Side-chain preferences of a nanobody against a bacterial methyltransferase-type DNA-binding domain

The target was a bacterial protein annotated as containing a methylated-DNA-[protein]-cysteine S-methyltransferase DNA-binding domain, and the sequence used may be just one domain of it. The site combined a stretch near the N-terminus with helices and loops toward the C-terminus, and the binder was a 115-residue nanobody (VHH). All structures and binding outcomes here were computed, and none came from an experiment.

Target sequence: MAPDRHQAIIDAIRDIPEGFVRTYGDVSPGAPRLSARLLATGQVPDGLPWWRVVRADGSLAVGEEQRQRLWAEGVPFKGNKVDLEIARIPHEP

Starting nanobody: QLQLVESGGGLVQAGGSMRLSCAASRNIATYLIGWHRQAPGKQRELVAKIYYEITSYADSVKGRFTISRDNTKNTVYLQMNSLKVEDTAVYYCAAFKYRSSEAYWGQGTQVTVSS

Structure prediction before any mutation:
Amino acid sequence: MAPDRHQAIIDAIRDIPEGFVRTYGDVSPGAPRLSARLLATGQVPDGLPWWRVVRADGSLAVGEEQRQRLWAEGVPFKGNKVDLEIARIPHEP
Amino acid sequence: QLQLVESGGGLVQAGGSMRLSCAASRNIATYLIGWHRQAPGKQRELVAKIYYEITSYADSVKGRFTISRDNTKNTVYLQMNSLKVEDTAVYYCAAFKYRSSEAYWGQGTQVTVSS
């Protein structure tokens, strides 16, 4: 895996503002499992807002800690899943 | 630093309309702008967002609220129609610029919907 691909994923996560989310596929197009692996293995800088990355259906991989952080930032939920229609970052034009 | 000032809040009867404004101290054409609200005893929630021409709304306000932007005035609006008592909250605007990690929040404006 080229190092520039890992940095692009890190940059896409860092760029998620408070109150919003991206999916694993959003931060790693074509390879959503790569972004999940980078986060799970800690191959990311300290302070990265990992809790703002959610599954494609809005479900949370890390559970209650992730939910509490997103709630504190005002991210809306539909049941146990993030409401992606409002909370998912729009594509840049 | 970017300053955001909300205005237009107040008391309105259920079924009524109100327009909120969020005036920015400088050009915000490239910012992602959100309207959030926080009712007493509840968590803050994002209700509408705008980025360039792209808008989205929380289910609780769809069809009733409209977000819009006038870049010549550095101002974002929230038109609220068919207001319900449940819409009572302090409304905040927030602005985010991609690739800068910068986030700016206004001080909020109170909206009170009476039955």

Residues are numbered sequentially along each chain, without an antibody numbering scheme. Each mutant was made from the running best and compared with it, beginning with the starting nanobody.

1. Valine in place of Tyr57, in CDR2, improved predicted binding. Both side chains only grazed the target's Ile86, so direct contact did not explain the gain. Elsewhere, the binder's Gln43 gained a hydrogen bond to the target backbone at Ala72. The binder's Asp59 traded its salt bridge with target Lys78 for simple packing and no longer sat near the like-charged target Asp83. The benefit may have been indirect, through how the nanobody settled on the site. Val57 was carried forward.

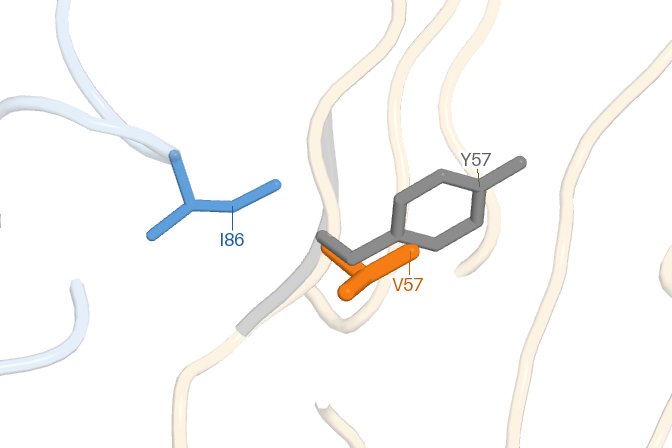
Valine in place of Tyr57 near target Ile86, with the old side chain in gray, the new one in orange and the target in blue. The close-ups each come from a single predicted structure, whose polar contacts are dashed; the text goes by what most predictions agree on, which may be fewer bonds.

2. Aspartate in place of Phe96, in CDR3, scored far below the running best. The phenylalanine ring had rested against the target's Pro17 and Phe20, a nonpolar surface well suited to an aromatic group. The mutant could not be placed reliably on the target, so its contacts were unknown. A reasonable inference is that a short, charged side chain gave up the packing and would have been costly to bury there.

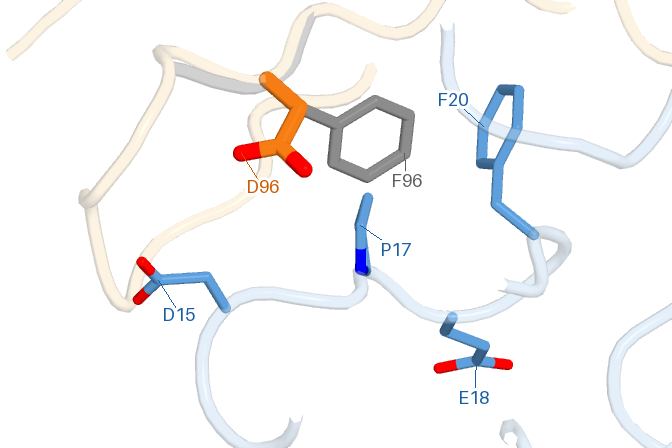
Aspartate in place of Phe96, laid onto the earlier design's pose, with target Asp15, Pro17, Glu18 and Phe20.

3. Threonine in place of Tyr51, in CDR2, was predicted to weaken binding greatly. Tyrosine had lain along Pro90, Glu92 and Pro93 in the target's tail, whereas threonine made no consistent contact. The binder's Tyr52 and Ile54 also came away from target Pro93 and Pro90, respectively, and its Arg44 lost a hydrogen bond to the backbone of target Glu73. Aromatic rings stack well against prolines, and threonine was probably too short to substitute.

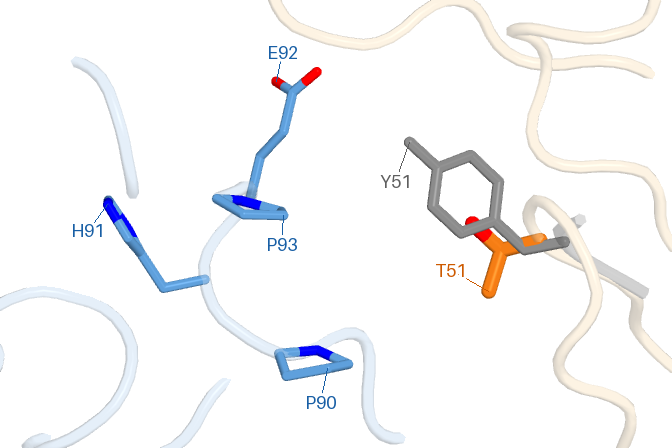
Threonine in place of Tyr51, with target Pro90, His91, Glu92 and Pro93.

4. Valine in place of Leu32, in CDR1, was computed to be highly unfavorable. Leucine had spanned the target's Phe20 and Pro90, but valine reached only Phe20. The contact between binder Ile54 and target Pro90 disappeared too, as did the hydrogen bond from binder Gln43 to target Ala72. Valine is also nonpolar, but it is a carbon shorter and branches nearer the backbone, which suggested that reach mattered here.

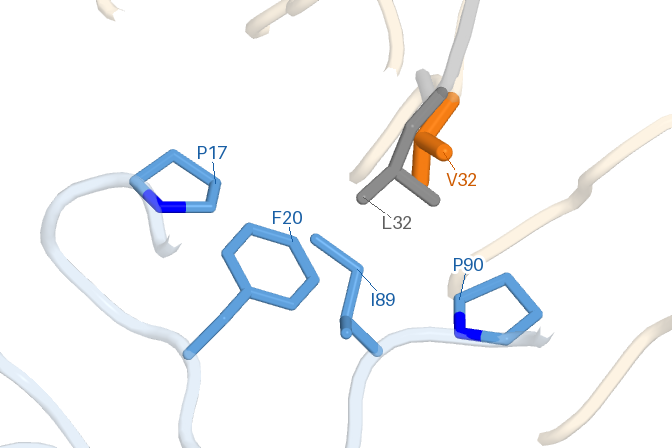
Valine in place of Leu32, with target Pro17, Phe20, Ile89 and Pro90.

5. Methionine in place of Tyr51, in CDR2, reduced predicted binding. The ring's broad contact with target Pro90, Glu92 and Pro93 shrank to a light touch on Pro93, and the binder again lost the Arg44 hydrogen bond and the Ile54 packing. There was some possible compensation: binder Tyr98 gained contact with target Pro93 and a hydrogen bond to the His91 backbone, while the backbone of binder Asp59 bonded to target Asp83. Together with the threonine result, this pointed to a preference for a broad, flat side chain.

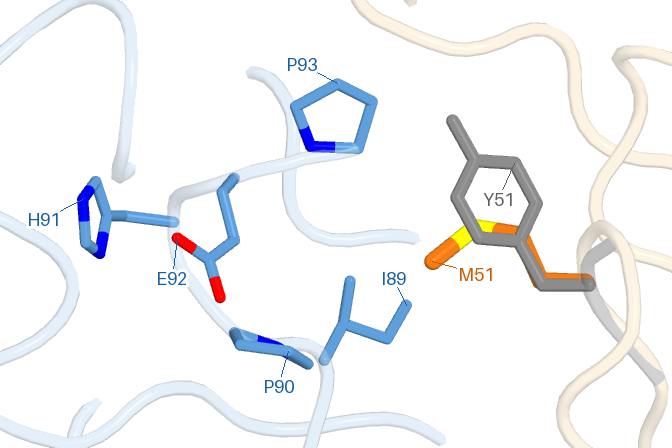
Methionine in place of Tyr51, beside the target stretch from Ile89 to Pro93.

6. With lysine in place of Arg99, in CDR3, the nanobody was expected to be a weaker binder. Arginine had formed a salt bridge with the target's Glu92, while lysine only brushed that residue and Asp15. Binder Arg44 also lost its hydrogen bond to target Glu73. Positive charge alone was evidently insufficient, perhaps because arginine's planar end offers hydrogen bonds in directions that lysine's amine could not match.

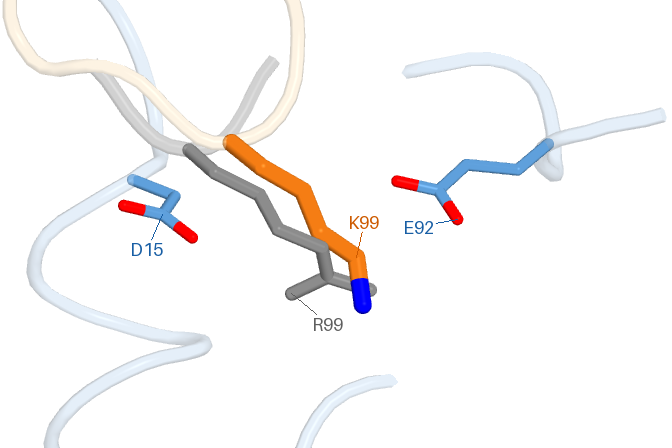
Lysine in place of Arg99, with target Asp15 and Glu92.

7. Valine in place of Ala58, in CDR2, scored far above the running best. Alanine had made only marginal contact with target Ile86, whereas valine sat against target Pro76, plausibly filling spare nonpolar space with its extra methyl groups. Next door, binder Asp59 recovered its salt bridge with target Lys78, although it also approached the target's acidic Asp83 and Glu85. Binder Arg44 lost its hydrogen bond to target Glu73 here as well, so that bond appeared dispensable. Val58 joined Val57 in the running best.

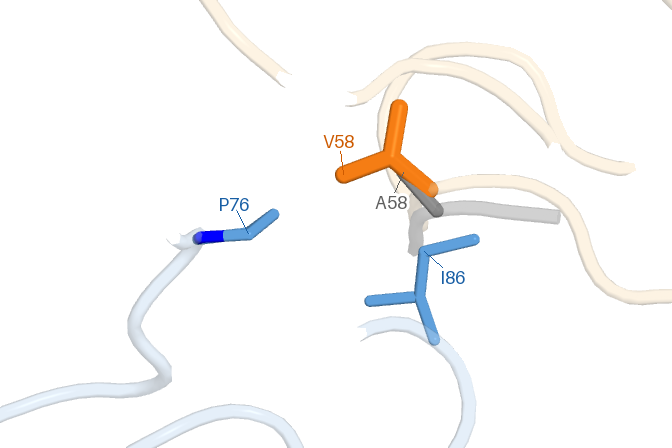
Valine in place of Ala58, with target Pro76 and Ile86.

8. Valine in place of Lys49, in CDR2, was predicted to weaken binding. Lysine had laid its hydrocarbon stem against target Phe20 and Ile86 while hydrogen bonding to the target backbone at Glu85, Ile86 and Arg88. Valine retained only the Phe20 contact. Backbone carbonyls at the end of a helix make good partners for a charged amine, and losing those interactions probably contributed to the decline.

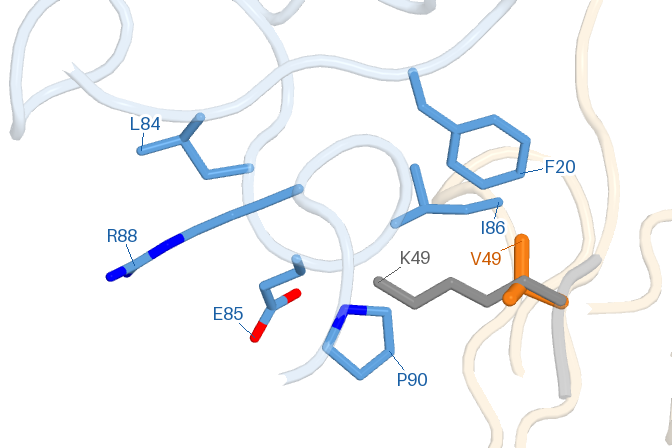
Valine in place of Lys49, with target Phe20, Glu85, Ile86, Arg88 and Pro90.

9. Tyrosine in place of Phe96, in CDR3, sharply reduced predicted binding. The new ring met target Pro17 and Phe20 just as the old one had. Binder Ile54 lost contact with target Pro90, and binder Tyr98 gained a hydrogen bond to the backbone of target Glu92. These shifts did not clearly account for so large a drop, though the added hydroxyl may have been crowded or poorly solvated.

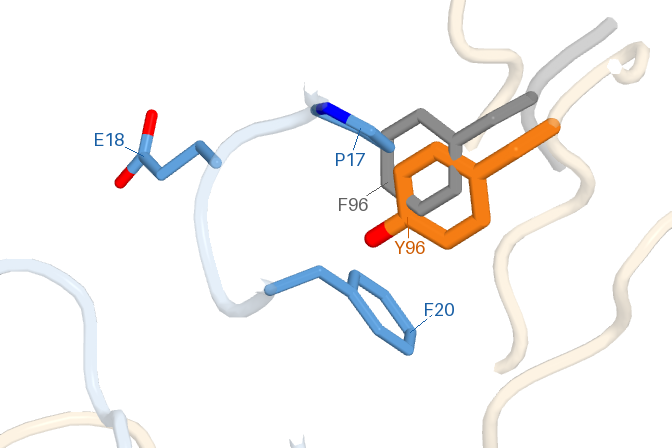
Tyrosine in place of Phe96, with target Pro17, Glu18 and Phe20.

10. Valine in place of Ser56, in CDR2, was computed to be very unfavorable. Serine had tucked against target Ile86 and hydrogen bonded to the backbone of target Glu85. No dependable bound arrangement emerged for the mutant, which left any explanation tentative. Valine has no hydroxyl to make that bond, and its branched shape may not have fitted so close to the target's main chain.

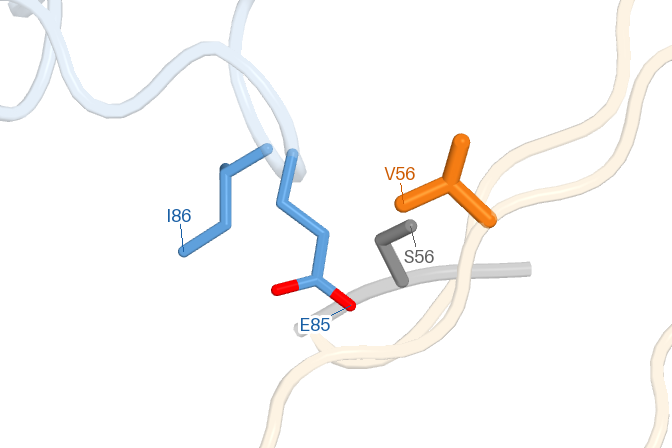
Valine in place of Ser56, with target Glu85 and Ile86.

11. Tyrosine in place of Val57, restoring the starting CDR2 residue, scored far below the running best. As before, either side chain only skimmed target Ile86. The losses lay elsewhere, in the hydrogen bond from binder Lys49 to target Glu85 and the packing of binder Ile54 against target Pro90. Valine was thus preferred with either alanine or valine at position 58, possibly because it helped set the shape of CDR2.

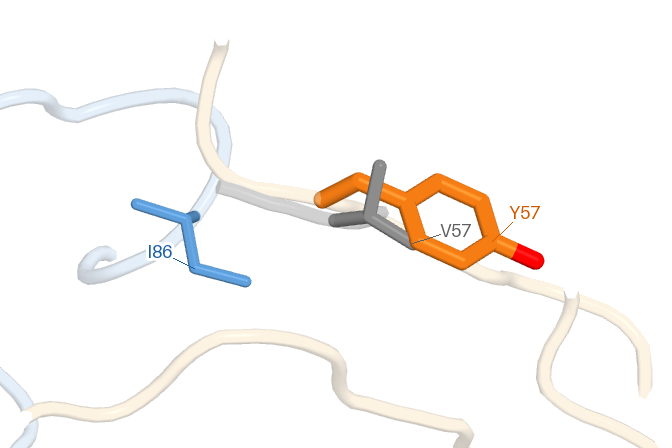
Tyrosine in place of Val57, near target Ile86.

12. Isoleucine in place of Lys49, in CDR2, was expected to give a much weaker binder. It made nonpolar contact with target Phe20, Ile86 and Pro90, but could not supply lysine's hydrogen bonds to the backbone of Glu85, Ile86 and Arg88. Isoleucine touched more of the target than valine had and still did not replace lysine. Both results suggested that this position needed a polar tip as well as a greasy stem.

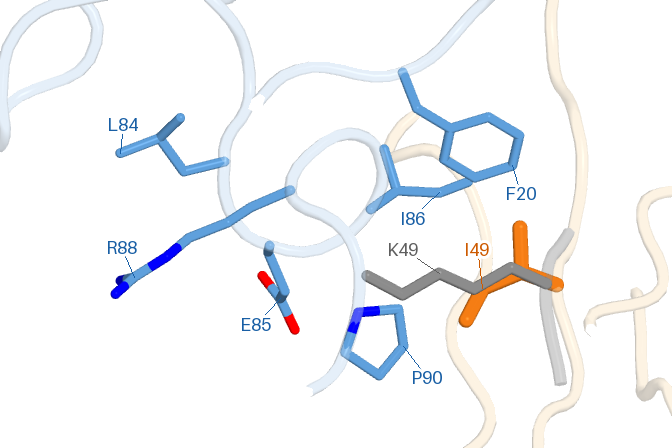
Isoleucine in place of Lys49, with target Phe20, Glu85, Ile86, Arg88 and Pro90.

13. With serine in place of Tyr98, in CDR3, predicted binding was greatly reduced. Tyrosine had covered target Ile89, Pro90 and Glu92 and hydrogen bonded to the Pro90 backbone. Serine bonded instead to target Asp15, as did the backbone of binder Arg99. Meanwhile, Arg99 lost its salt bridge with target Glu92, and binder Lys49 its bond to target Glu85. The new polar contacts apparently could not repay these losses and the missing packing.

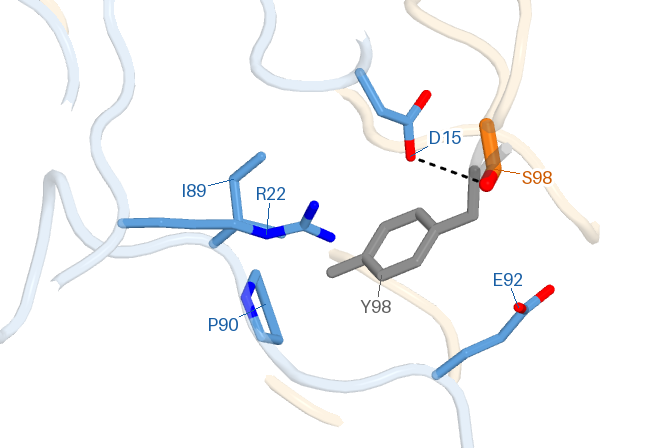
Serine in place of Tyr98, with target Asp15, Arg22, Ile89, Pro90 and Glu92.

14. Leucine in place of Tyr98, in CDR3, was predicted to strengthen binding. Leucine also gave up tyrosine's contacts with the target's tail, but nestled against target Asp15 and Pro17. Binder Arg99 gained the backbone hydrogen bond to Asp15, this time keeping its salt bridge. Binder Tyr51 lost contact with target Pro93, and binder Asp59 was no longer close to the like charge of target Glu85. The contrast with serine suggested that nonpolar bulk was useful here, even on a different patch. Leu98 was carried forward.

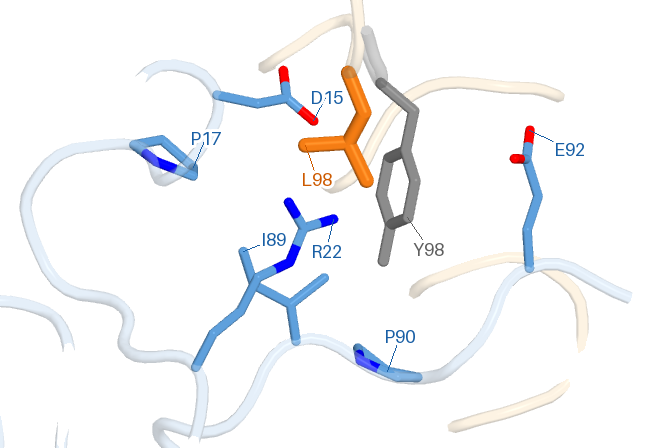
Leucine in place of Tyr98, with target Asp15, Pro17, Ile89, Pro90 and Glu92.

15. Tyrosine in place of Phe96, now with Leu98 nearby in CDR3, scored below the running best. Either ring again lay against target Pro17 and Phe20. Binder Leu98 picked up contact with target Ile89, while binder Gln43 stopped packing against target Ala72. The penalty was milder than in mutant 9 and again had no obvious cause in the contacts, but the hydroxyl was disfavored in both settings.

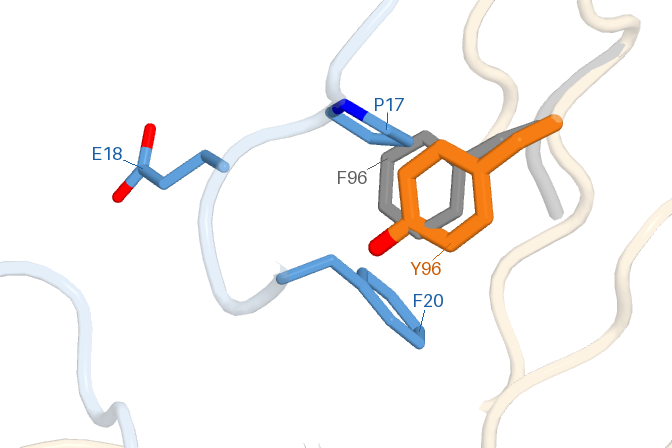
Tyrosine in place of Phe96, beside target Pro17, Glu18 and Phe20.

16. Histidine in place of Arg99, in CDR3, left predicted binding essentially unchanged. The backbone hydrogen bond to target Asp15 persisted, and a hydrogen bond to target Glu92 replaced the salt bridge. Binder Tyr51 also gained a hydrogen bond to Glu92. Set beside the lysine mutant, which had an earlier background, this implied that a well-placed polar contact mattered more than formal charge. The running best kept Arg99.

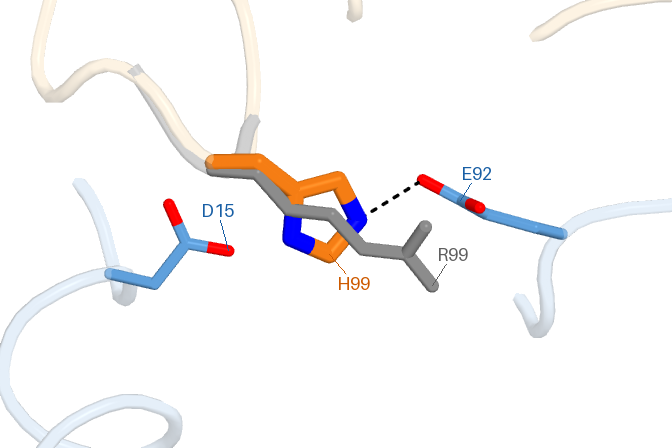
Histidine in place of Arg99, with target Asp15 and Glu92.

The best design overall was mutant 14, with valine in place of Tyr57, valine in place of Ala58 and leucine in place of Tyr98. It scored far above the starting nanobody, and its interface was predicted with confidence.

Final nanobody: QLQLVESGGGLVQAGGSMRLSCAASRNIATYLIGWHRQAPGKQRELVAKIYYEITSVVDSVKGRFTISRDNTKNTVYLQMNSLKVEDTAVYYCAAFKLRSSEAYWGQGTQVTVSS

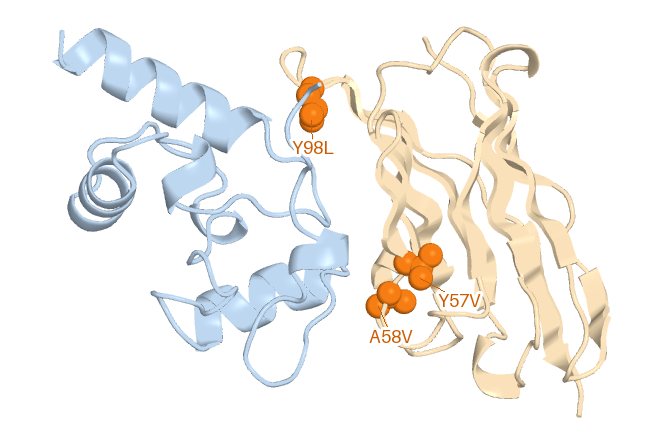
The whole final complex, with the target in pale blue, the binder in pale orange and the side chains that differ from the start as orange spheres.

Against this target, the predictions favored closely fitted cover for its Phe20, Ile86 and prolines. On the binder, that meant leucine at 32 against target Phe20, phenylalanine at 96 against Pro17 and Phe20, tyrosine at 51 along Pro90 and Glu92, valine at 58 against Pro76, and leucine at 98 against Asp15 and Pro17. Valine was preferred to tyrosine at 57 despite hardly meeting the target.

The favored polar residues were the binder's Lys49 and Ser56, bonding to the target backbone around Glu85, and arginine or histidine at 99, reaching target Glu92. The binder's framework also took part in the modelled interface, with Leu46 against target Phe20, Pro76 and Ile86, and with Arg44, Asp59 and Lys62 forming salt bridges to target Glu18, Lys78 and Glu85, respectively. Those framework positions were never varied.

The predictions argued against shortening the binder's Leu32, replacing the ring at 51, putting branched nonpolar residues at 49 or 56, and using aspartate or tyrosine at 96, serine at 98 or lysine at 99. Several of those mutations look conservative, so the computed preferences called for matching length, shape and hydrogen bonding as well as chemical class.